# A nanobody interface on MntA

The target is the protein adenylyltransferase MntA from Thermococcus cleftensis, or possibly one domain of it.

Target sequence: MAMLTLEEIESILTAHKKELRERFGVREIGVFGSYVRGEAKEDSDVDILVDFEEIPSLLKFIELEEYLEALLGLRVDLVMKSSLKSGIAKTVLREVVYV

Starting nanobody: QWQLVESGGGLVQAGGSLRLSCTASGFTVSRYDMGWYRQTAGNEREWVAFITSLGYANYADSVKGRFTISRDNAKNTVYLQMNSLKPEDTAVYYCAAAERFPVRLSWGQGTPVTVSS

Backbone model:
């Protein structure tokens, strides 16, 4: 798979924010993990933090994950902000880059 | 071929607890998003809880704080611990596995739960 830079990932997500909001109910979306820390490799998954107007069903959640993978051409690890445990949440929220 | 087999349903008094199990064959549960739905007569199945392949759990508002989804990868099994049960929780509970390419849910046969007042 071709690698993207963090800036390219941010640009693609920004360009699709209307559809993310209207089709999937996404309130906030950002990138965290290796892409933000400058540690990503060719086989790295993109860690994406998402927050929703309403917590989605399982089906809607996997539809969003597949949609994001198609947009980016990369494997995506999709994480809901509401599901973060308190010990991990501080680290993720400090590094996340919202678009 | 993927199979999901639920067990653990039954009759319980309000305030009681049940643990549902969903044992999978044909795939490894830890590689997929897994969940529980429930259905009452005349209604569509509604989602209850799911656990992502990364291990993050999510719950419908109506069950949050009372139900816990978990998995045991060694047994290839997903659980739903249901505490403080209410008559409104009466339903057939279905295990679901999230397939990709295309996106769809694979279902078990369902396990009925009845909560008496």
């Amino acid at each position: 798979m071709a690698m993207l830079t963090l800036e390219e990932i941010e640009s693609i997500l920004t360009a699709h924010k209307k559809e993310l909001r209207e089709r999937f109910g996404v309130r906030e979306i950002g990138v965290f993990g290796s892409y933000v820390r400058g540690e990503a490799k060719e086989d790295s998954d993109v860690d994406i933090l998402v927050d929703f107007e309403e917590i989605p069903s399982l089906l809607k959640f996997i539809e969003l994950e597949e949609y994001l993978e198609a947009l980016l051409g990369l494997r995506v690890d999709l994480v809901m902000k509401s599901s973060l445990k308190s010990g991990i949440a501080k680290t993720v929220l400090r590094e996340v880059v919202y678009v | 071929q993927w199979q999901l087999v639920e067990s653990g349903g039954g009759l319980v008094q309000a305030g009681g607890s049940l643990r549902l199990s969903c044992t999978a064959s044909g795939f490894t549960v830890s590689r997929y998003d897994m969940g529980w739905y429930r259905q009452t007569a005349g209604n569509e199945r509604e989602w209850v809880a799911f656990i992502t392949s990364l291990g993050y759990a999510n719950y419908a508002d109506s069950v949050k704080g009372r139900f816990t989804i978990s998995r045991d990868n060694a047994k290839n099994t997903v659980y739903l611990q249901m505490n403080s049960l209410k008559p409104e929780d009466t339903a057939v509970y279905y295990c679901a596995a999230a397939e990709r390419f295309p996106v769809r849910l694979s279902w078990g046969q369902g396990t009925p739960v009845t909560v008496s007042s």

The site centres on a target helix bearing hydrophobic Leu58, Leu59, Phe61 and Ile62 and acidic Glu63, Glu65, Glu66 and Glu69. It also takes in the preceding loop and parts of the stretch from Asp77 to Ile88. Numbering is sequential along each chain and follows no antibody scheme.

All structures and binding effects here are computed predictions, not laboratory measurements. Each step is compared with the parent, the best design so far.

## CDR3 and its neighbours across the helix

The Phe101Glu variant's affinity is estimated to be close to the parent's. In CDR3, Phe101 lies against target Glu66 and hydrogen-bonds to it through the backbone, while the glutamate only grazes it. These contacts appear dispensable here, and the parent stays.

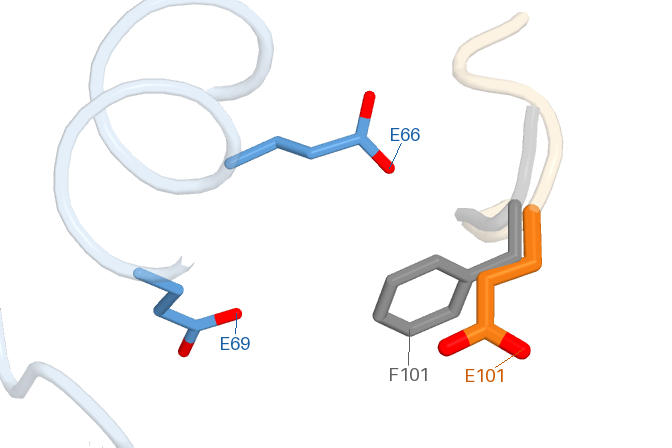
Phe101Glu, with the old side chain in gray, the new one in orange, and target Glu66 and Glu69 in blue. Only one of the repeated predictions is pictured each time, with dashes for its possible hydrogen bonds; the discussion ignores those that don't recur across predictions.

The Tyr56Ile/Ala96Tyr/Val103Ile variant's predicted interaction loses much of the parent's strength. In the parent, Tyr56 of CDR2 rests on target Val79 and Ser83, Ala96 skims target Leu58, and Val103 fits against target Ile62, Glu63 and Glu66. The variant cannot be placed reliably, so no single substitution can be blamed, and all are dropped.

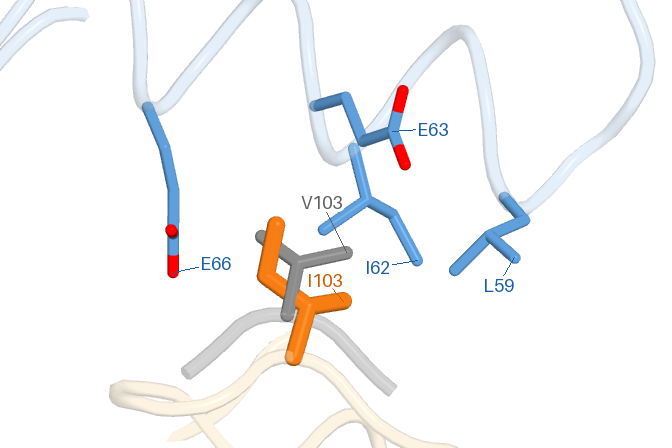
Val103Ile with target Leu59, Ile62, Glu63 and Glu66.

Against the parent, Asp33Phe likely loses heavily on predicted binding. Asp33 of CDR1 touches target Ile62 near the like charge of Glu65. The ring reaches target Leu58 and Phe61 as well, but the binder's Phe50, Thr52 and Ala98 lose target Ser57, Phe61 and Leu58, respectively. Its bulk may displace its neighbours, and it is not kept.

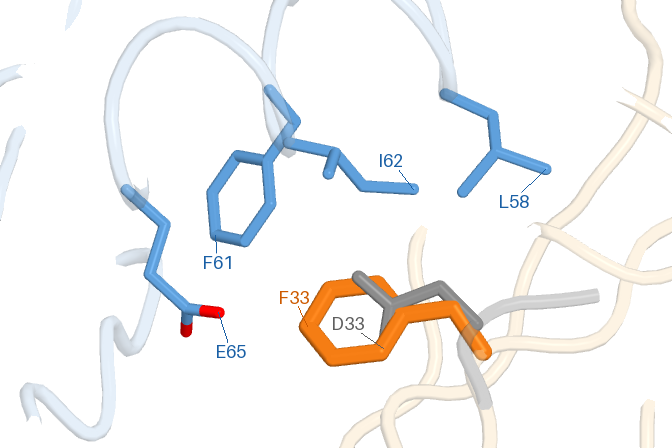
Asp33Phe with target Leu58, Phe61, Ile62 and Glu65.

All told, the Tyr59Met variant is expected to bind much as the parent does. Either side chain at this CDR2 position only brushes target Ile55, which suggests a peripheral role. The parent stays.

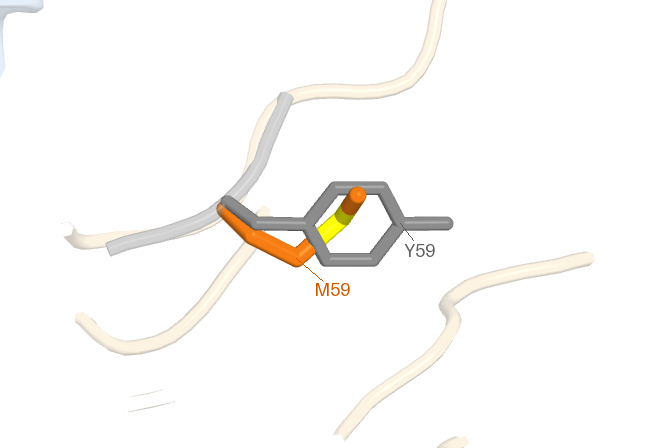
Tyr59Met, with no target residue close enough to draw.

If the binder acquires Met34Trp/Thr52Val/Val103Asn, the complex is predicted to be far less stable. The parent's Met34 scarcely reaches target Leu58, Thr52 leans on target Phe61, and Val103 covers target Ile62. A polar amide may suit that isoleucine poorly, and tryptophan may crowd CDR1, but no dependable pose emerges to support either idea. The set is discarded.

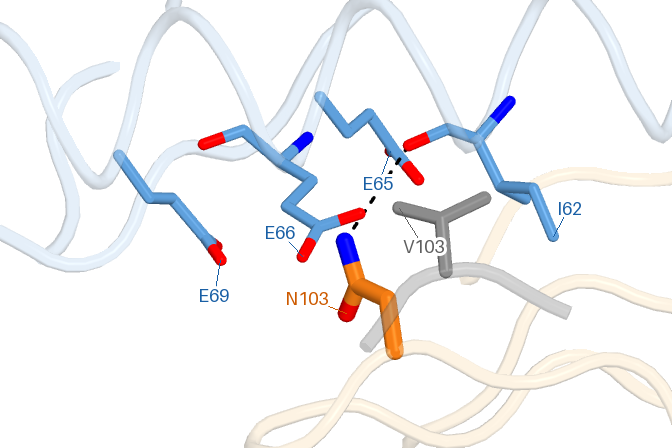
Val103Asn with target Ile62, Glu65, Glu66 and Glu69, the old binder laid onto the new pose.

The affinity of Phe101Arg/Val103Leu/Arg104Gln is estimated to be lower than the parent's. Binder position 101 gives up its hydrogen bond to target Glu66, and position 104 loses its faint contacts. Leu103 meets target Leu59 in place of Glu66, while binder Ala98 comes off target Leu58 and Ile62. The longer leucine may prop CDR3 away from the helix, though this step does not isolate it. The parent stays.

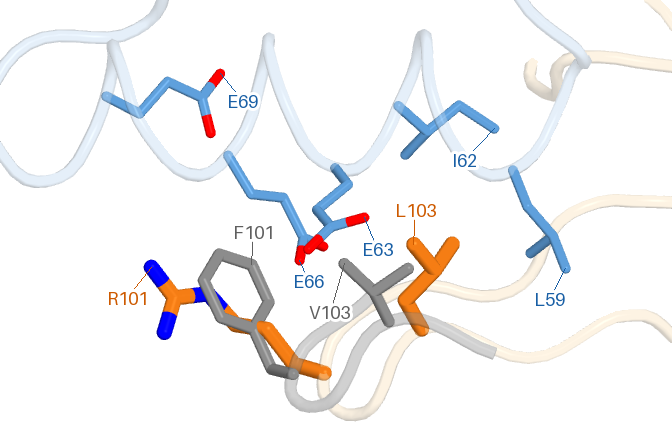
Val103Leu and Phe101Arg with target Leu59, Ile62, Glu63, Glu66 and Glu69.

The modelled interaction of the Phe101Ser variant keeps about the parent's strength. Serine retains the backbone hydrogen bond to target Glu66 without the ring's packing, again suggesting that the ring adds little. It is not carried forward.

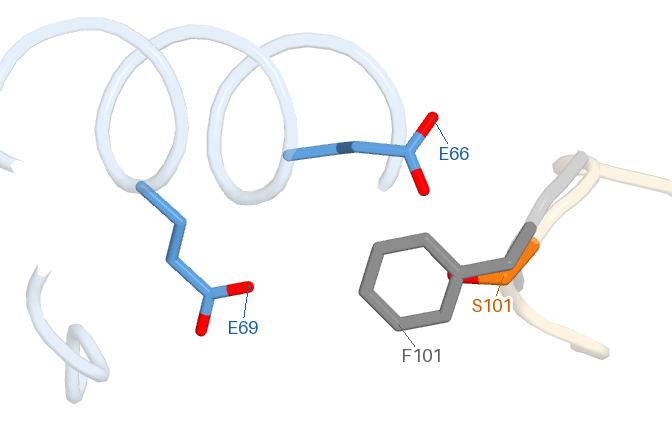
Phe101Ser with target Glu66 and Glu69.

## CDR1, CDR2 and the hydrophobic patch

Against the parent, Asp33Glu/Phe50Met/Leu105Lys is predicted to lose by a wide margin. The parent's Phe50 covers target Ser57, Leu58 and Phe61, and its Leu105 meets target Leu58 and Leu59. Removing a ring, putting a charge against leucines and lengthening an acid near target Glu65 could each be costly, but the variant's placement is too uncertain to tell. None is kept.

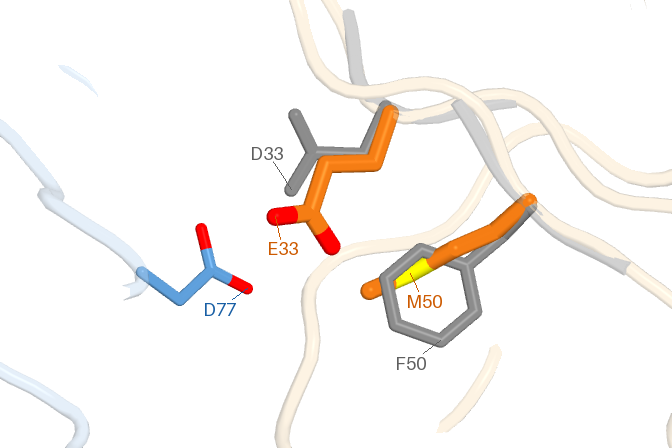
Phe50Met and Asp33Glu with target Asp77, the old binder laid onto the new pose.

All told, the Asp33Ser/Tyr56Phe/Arg104Gln variant is computed to bind more strongly, and it becomes the parent. Ser33 still touches target Ile62, presumably without repelling Glu65. Phe56, lacking the hydroxyl, keeps target Val79 and Ser83 and adds nonpolar Leu84. Gln104 makes no lasting contact, and binder Arg100 loses its salt bridge to target Glu66. This step alone cannot divide the credit.

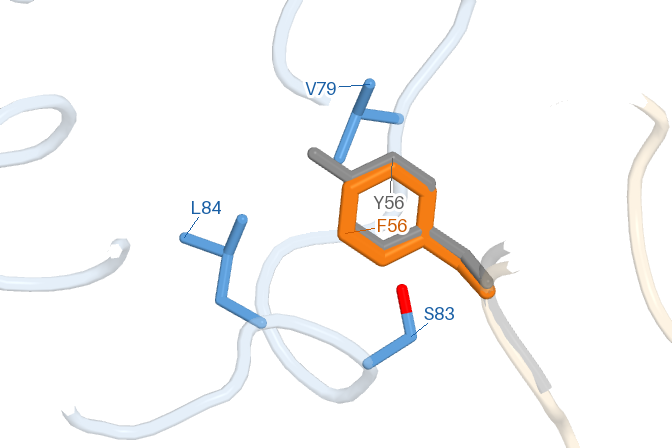
Tyr56Phe with target Val79, Ser83 and Leu84.

With Met34Tyr, the complex is expected to be less stable than the new parent's. Both side chains hardly reach target Leu58, yet binder Phe56 leaves target Leu84 and binder Phe101 leaves target Glu66, although Arg100 regains its bridge. This position usually faces a nanobody's core, so the effect may be indirect. Methionine stays.

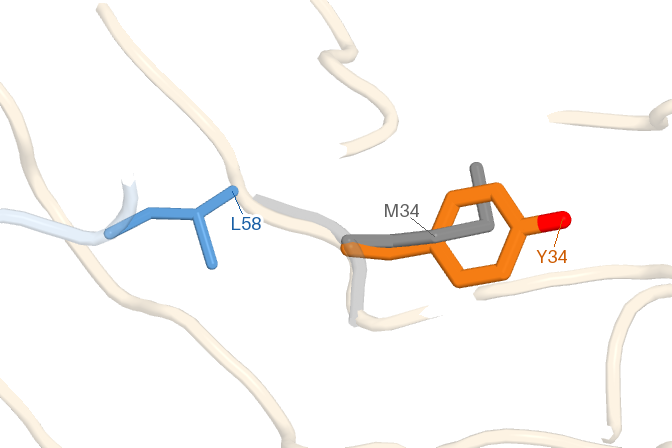
Met34Tyr with target Leu58.

## The CDR3 tip and the CDR2 face

The Phe101Lys variant's estimated affinity is near the parent's. Lysine keeps the backbone hydrogen bond to target Glu66, and binder Arg100 pairs with that glutamate again. The lysine forms no salt bridge itself, so positive charge alone seems insufficient. The parent is unchanged.

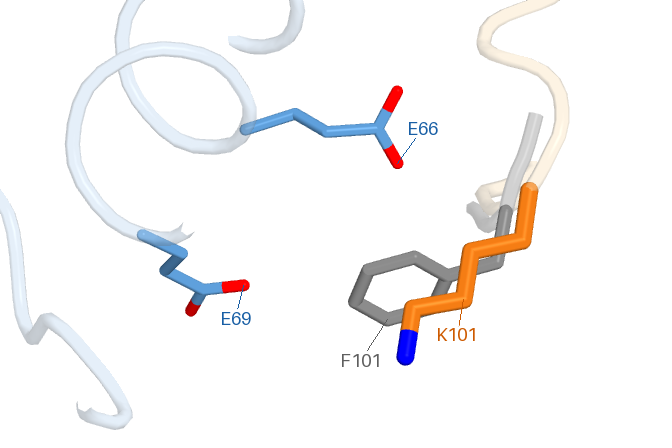
Phe101Lys with target Glu66 and Glu69.

The predicted interaction of Phe101Arg/Pro102Gly/Val103Ala loses strength against the parent. Gly102 and Ala103 make backbone hydrogen bonds to target Glu66, which Arg101 only grazes, while binder Ser33 and Ala98 lose target Ile62 and Leu58, respectively. A more flexible loop and thinner hydrophobic packing may outweigh the new bonds. The set is dropped.

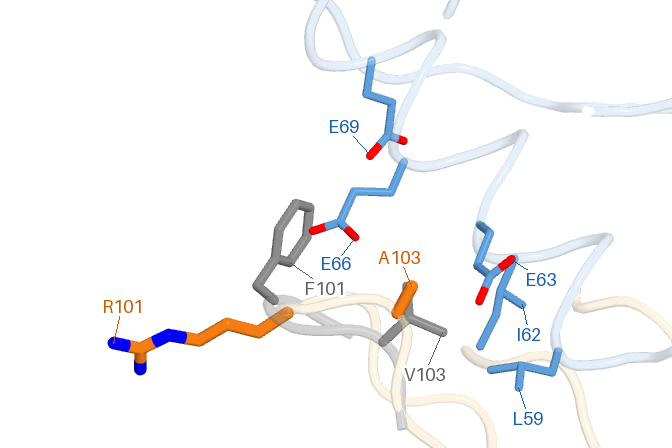
Val103Ala and Phe101Arg with target Leu59, Ile62, Glu63, Glu66 and Glu69.

Against the parent, Phe50Tyr/Phe56Val/Asn58Ile likely ties on computed binding. Tyr50 keeps the ring's contacts and adds a hydrogen bond to the backbone of target Pro56, and Ile58 rests on target Met80 as asparagine does. The short Val56 gives up target Val79 and Leu84 and scarcely reaches Ser83. Gains and losses may cancel, and the parent stays.

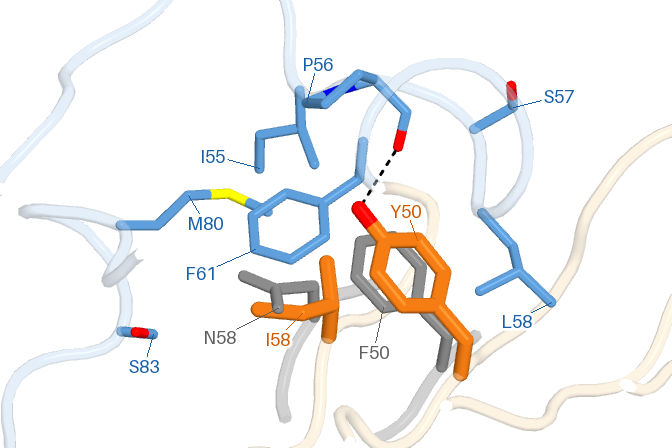
Phe50Tyr and Asn58Ile with target Ile55, Pro56, Ser57, Leu58, Phe61, Met80 and Ser83.

Taken alone, Phe101Arg is predicted to strengthen binding slightly, and it joins the parent. Arginine keeps the backbone hydrogen bond to target Glu66 and adds a salt bridge to Glu69, perhaps because it reaches farther than lysine. Both earlier variants containing Arg101 lack these bonds at that position, which points to the accompanying substitutions as the source of their losses.

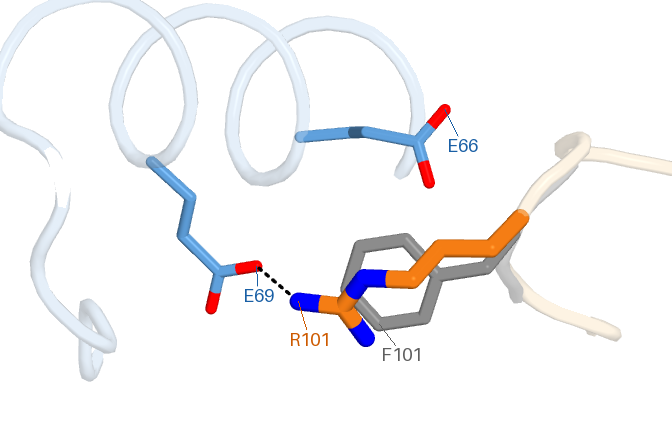
Phe101Arg with target Glu66 and Glu69.

## CDR1 beside the helix

Once the binder acquires Tyr32Thr, the complex is predicted to be more stable, and this variant becomes the parent. Neither side chain holds a steady contact with the target, so the contacts do not explain the gain.

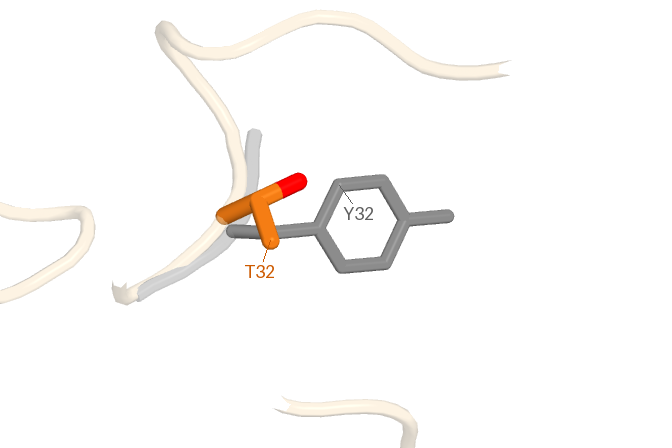
Tyr32Thr, with no target residue close enough to draw.

The Ser33Asp variant's affinity is estimated to be lower than the parent's. Aspartate still touches target Ile62 but returns a negative charge beside Glu65. Binder Arg100 also loses salt bridges to target Glu69 and Glu66, the latter a contact that comes and goes between models. This reversal isolates position 33 and supports charge repulsion as a cost, so serine stays.

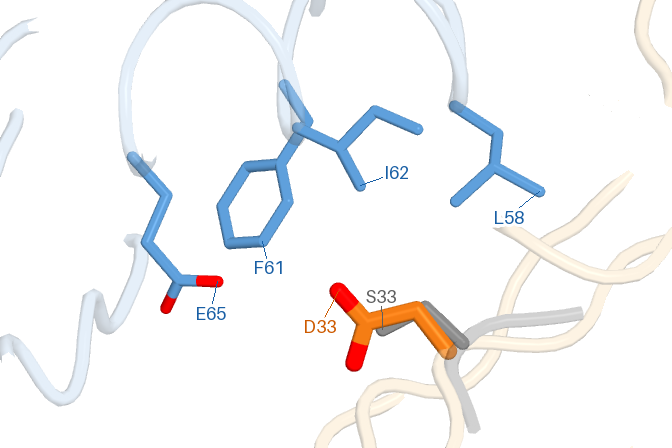
Ser33Asp with target Leu58, Phe61, Ile62 and Glu65.

The modelled interaction of the Met34Leu variant is weaker than the parent's. Leucine, like methionine, only skims target Leu58, but binder Ser33, Phe56 and Ala98 lose target Ile62, Leu84 and Leu58, respectively. As with tyrosine, a different shape here may shift the binding loops. Methionine is retained.

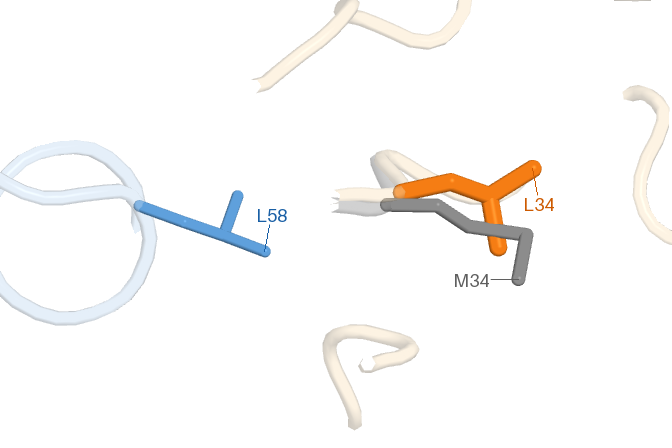
Met34Leu with target Leu58.

## The whole interface

The best design carries Tyr32Thr/Asp33Ser/Tyr56Phe/Phe101Arg/Arg104Gln. It is predicted to bind far more strongly than the starting nanobody, and its interface is modelled with confidence.

Final sequence: QWQLVESGGGLVQAGGSLRLSCTASGFTVSRTSMGWYRQTAGNEREWVAFITSLGFANYADSVKGRFTISRDNAKNTVYLQMNSLKPEDTAVYYCAAAERRPVQLSWGQGTPVTVSS

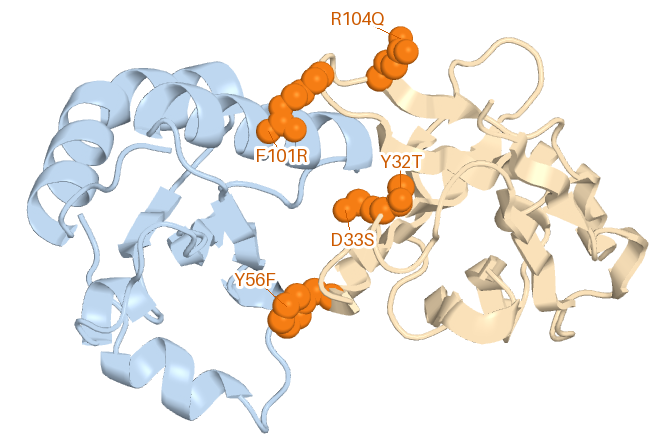
The final complex, with the target in pale blue, the binder in pale orange, and side chains that differ from the start as orange spheres.

The predictions favor a close hydrophobic fit at the centre. Binder Trp47 covers the target loop from Ile55 to Ser57, while binder Phe50, Thr52, Ala98, Val103 and Leu105 surround target Leu58, Leu59, Phe61 and Ile62. An aromatic ring at binder position 56 extends the fit to target Val79, Ser83, Leu84 and Ile88.

Toward the acidic side of the helix, they favor a small neutral residue at binder position 33 and arginines at 100 and 101. Arg100 pairs with target Glu65, Glu66 and Glu69, whereas position 101 tolerates varied side chains and gains only slightly from arginine. Threonine is preferred to tyrosine at binder position 32, for reasons that remain unclear.

The predictions argue against aspartate or a bulky ring at binder position 33, and against replacing Met34 despite its minimal contact. Every variant that changes binder Val103 also fares worse, although always alongside other substitutions.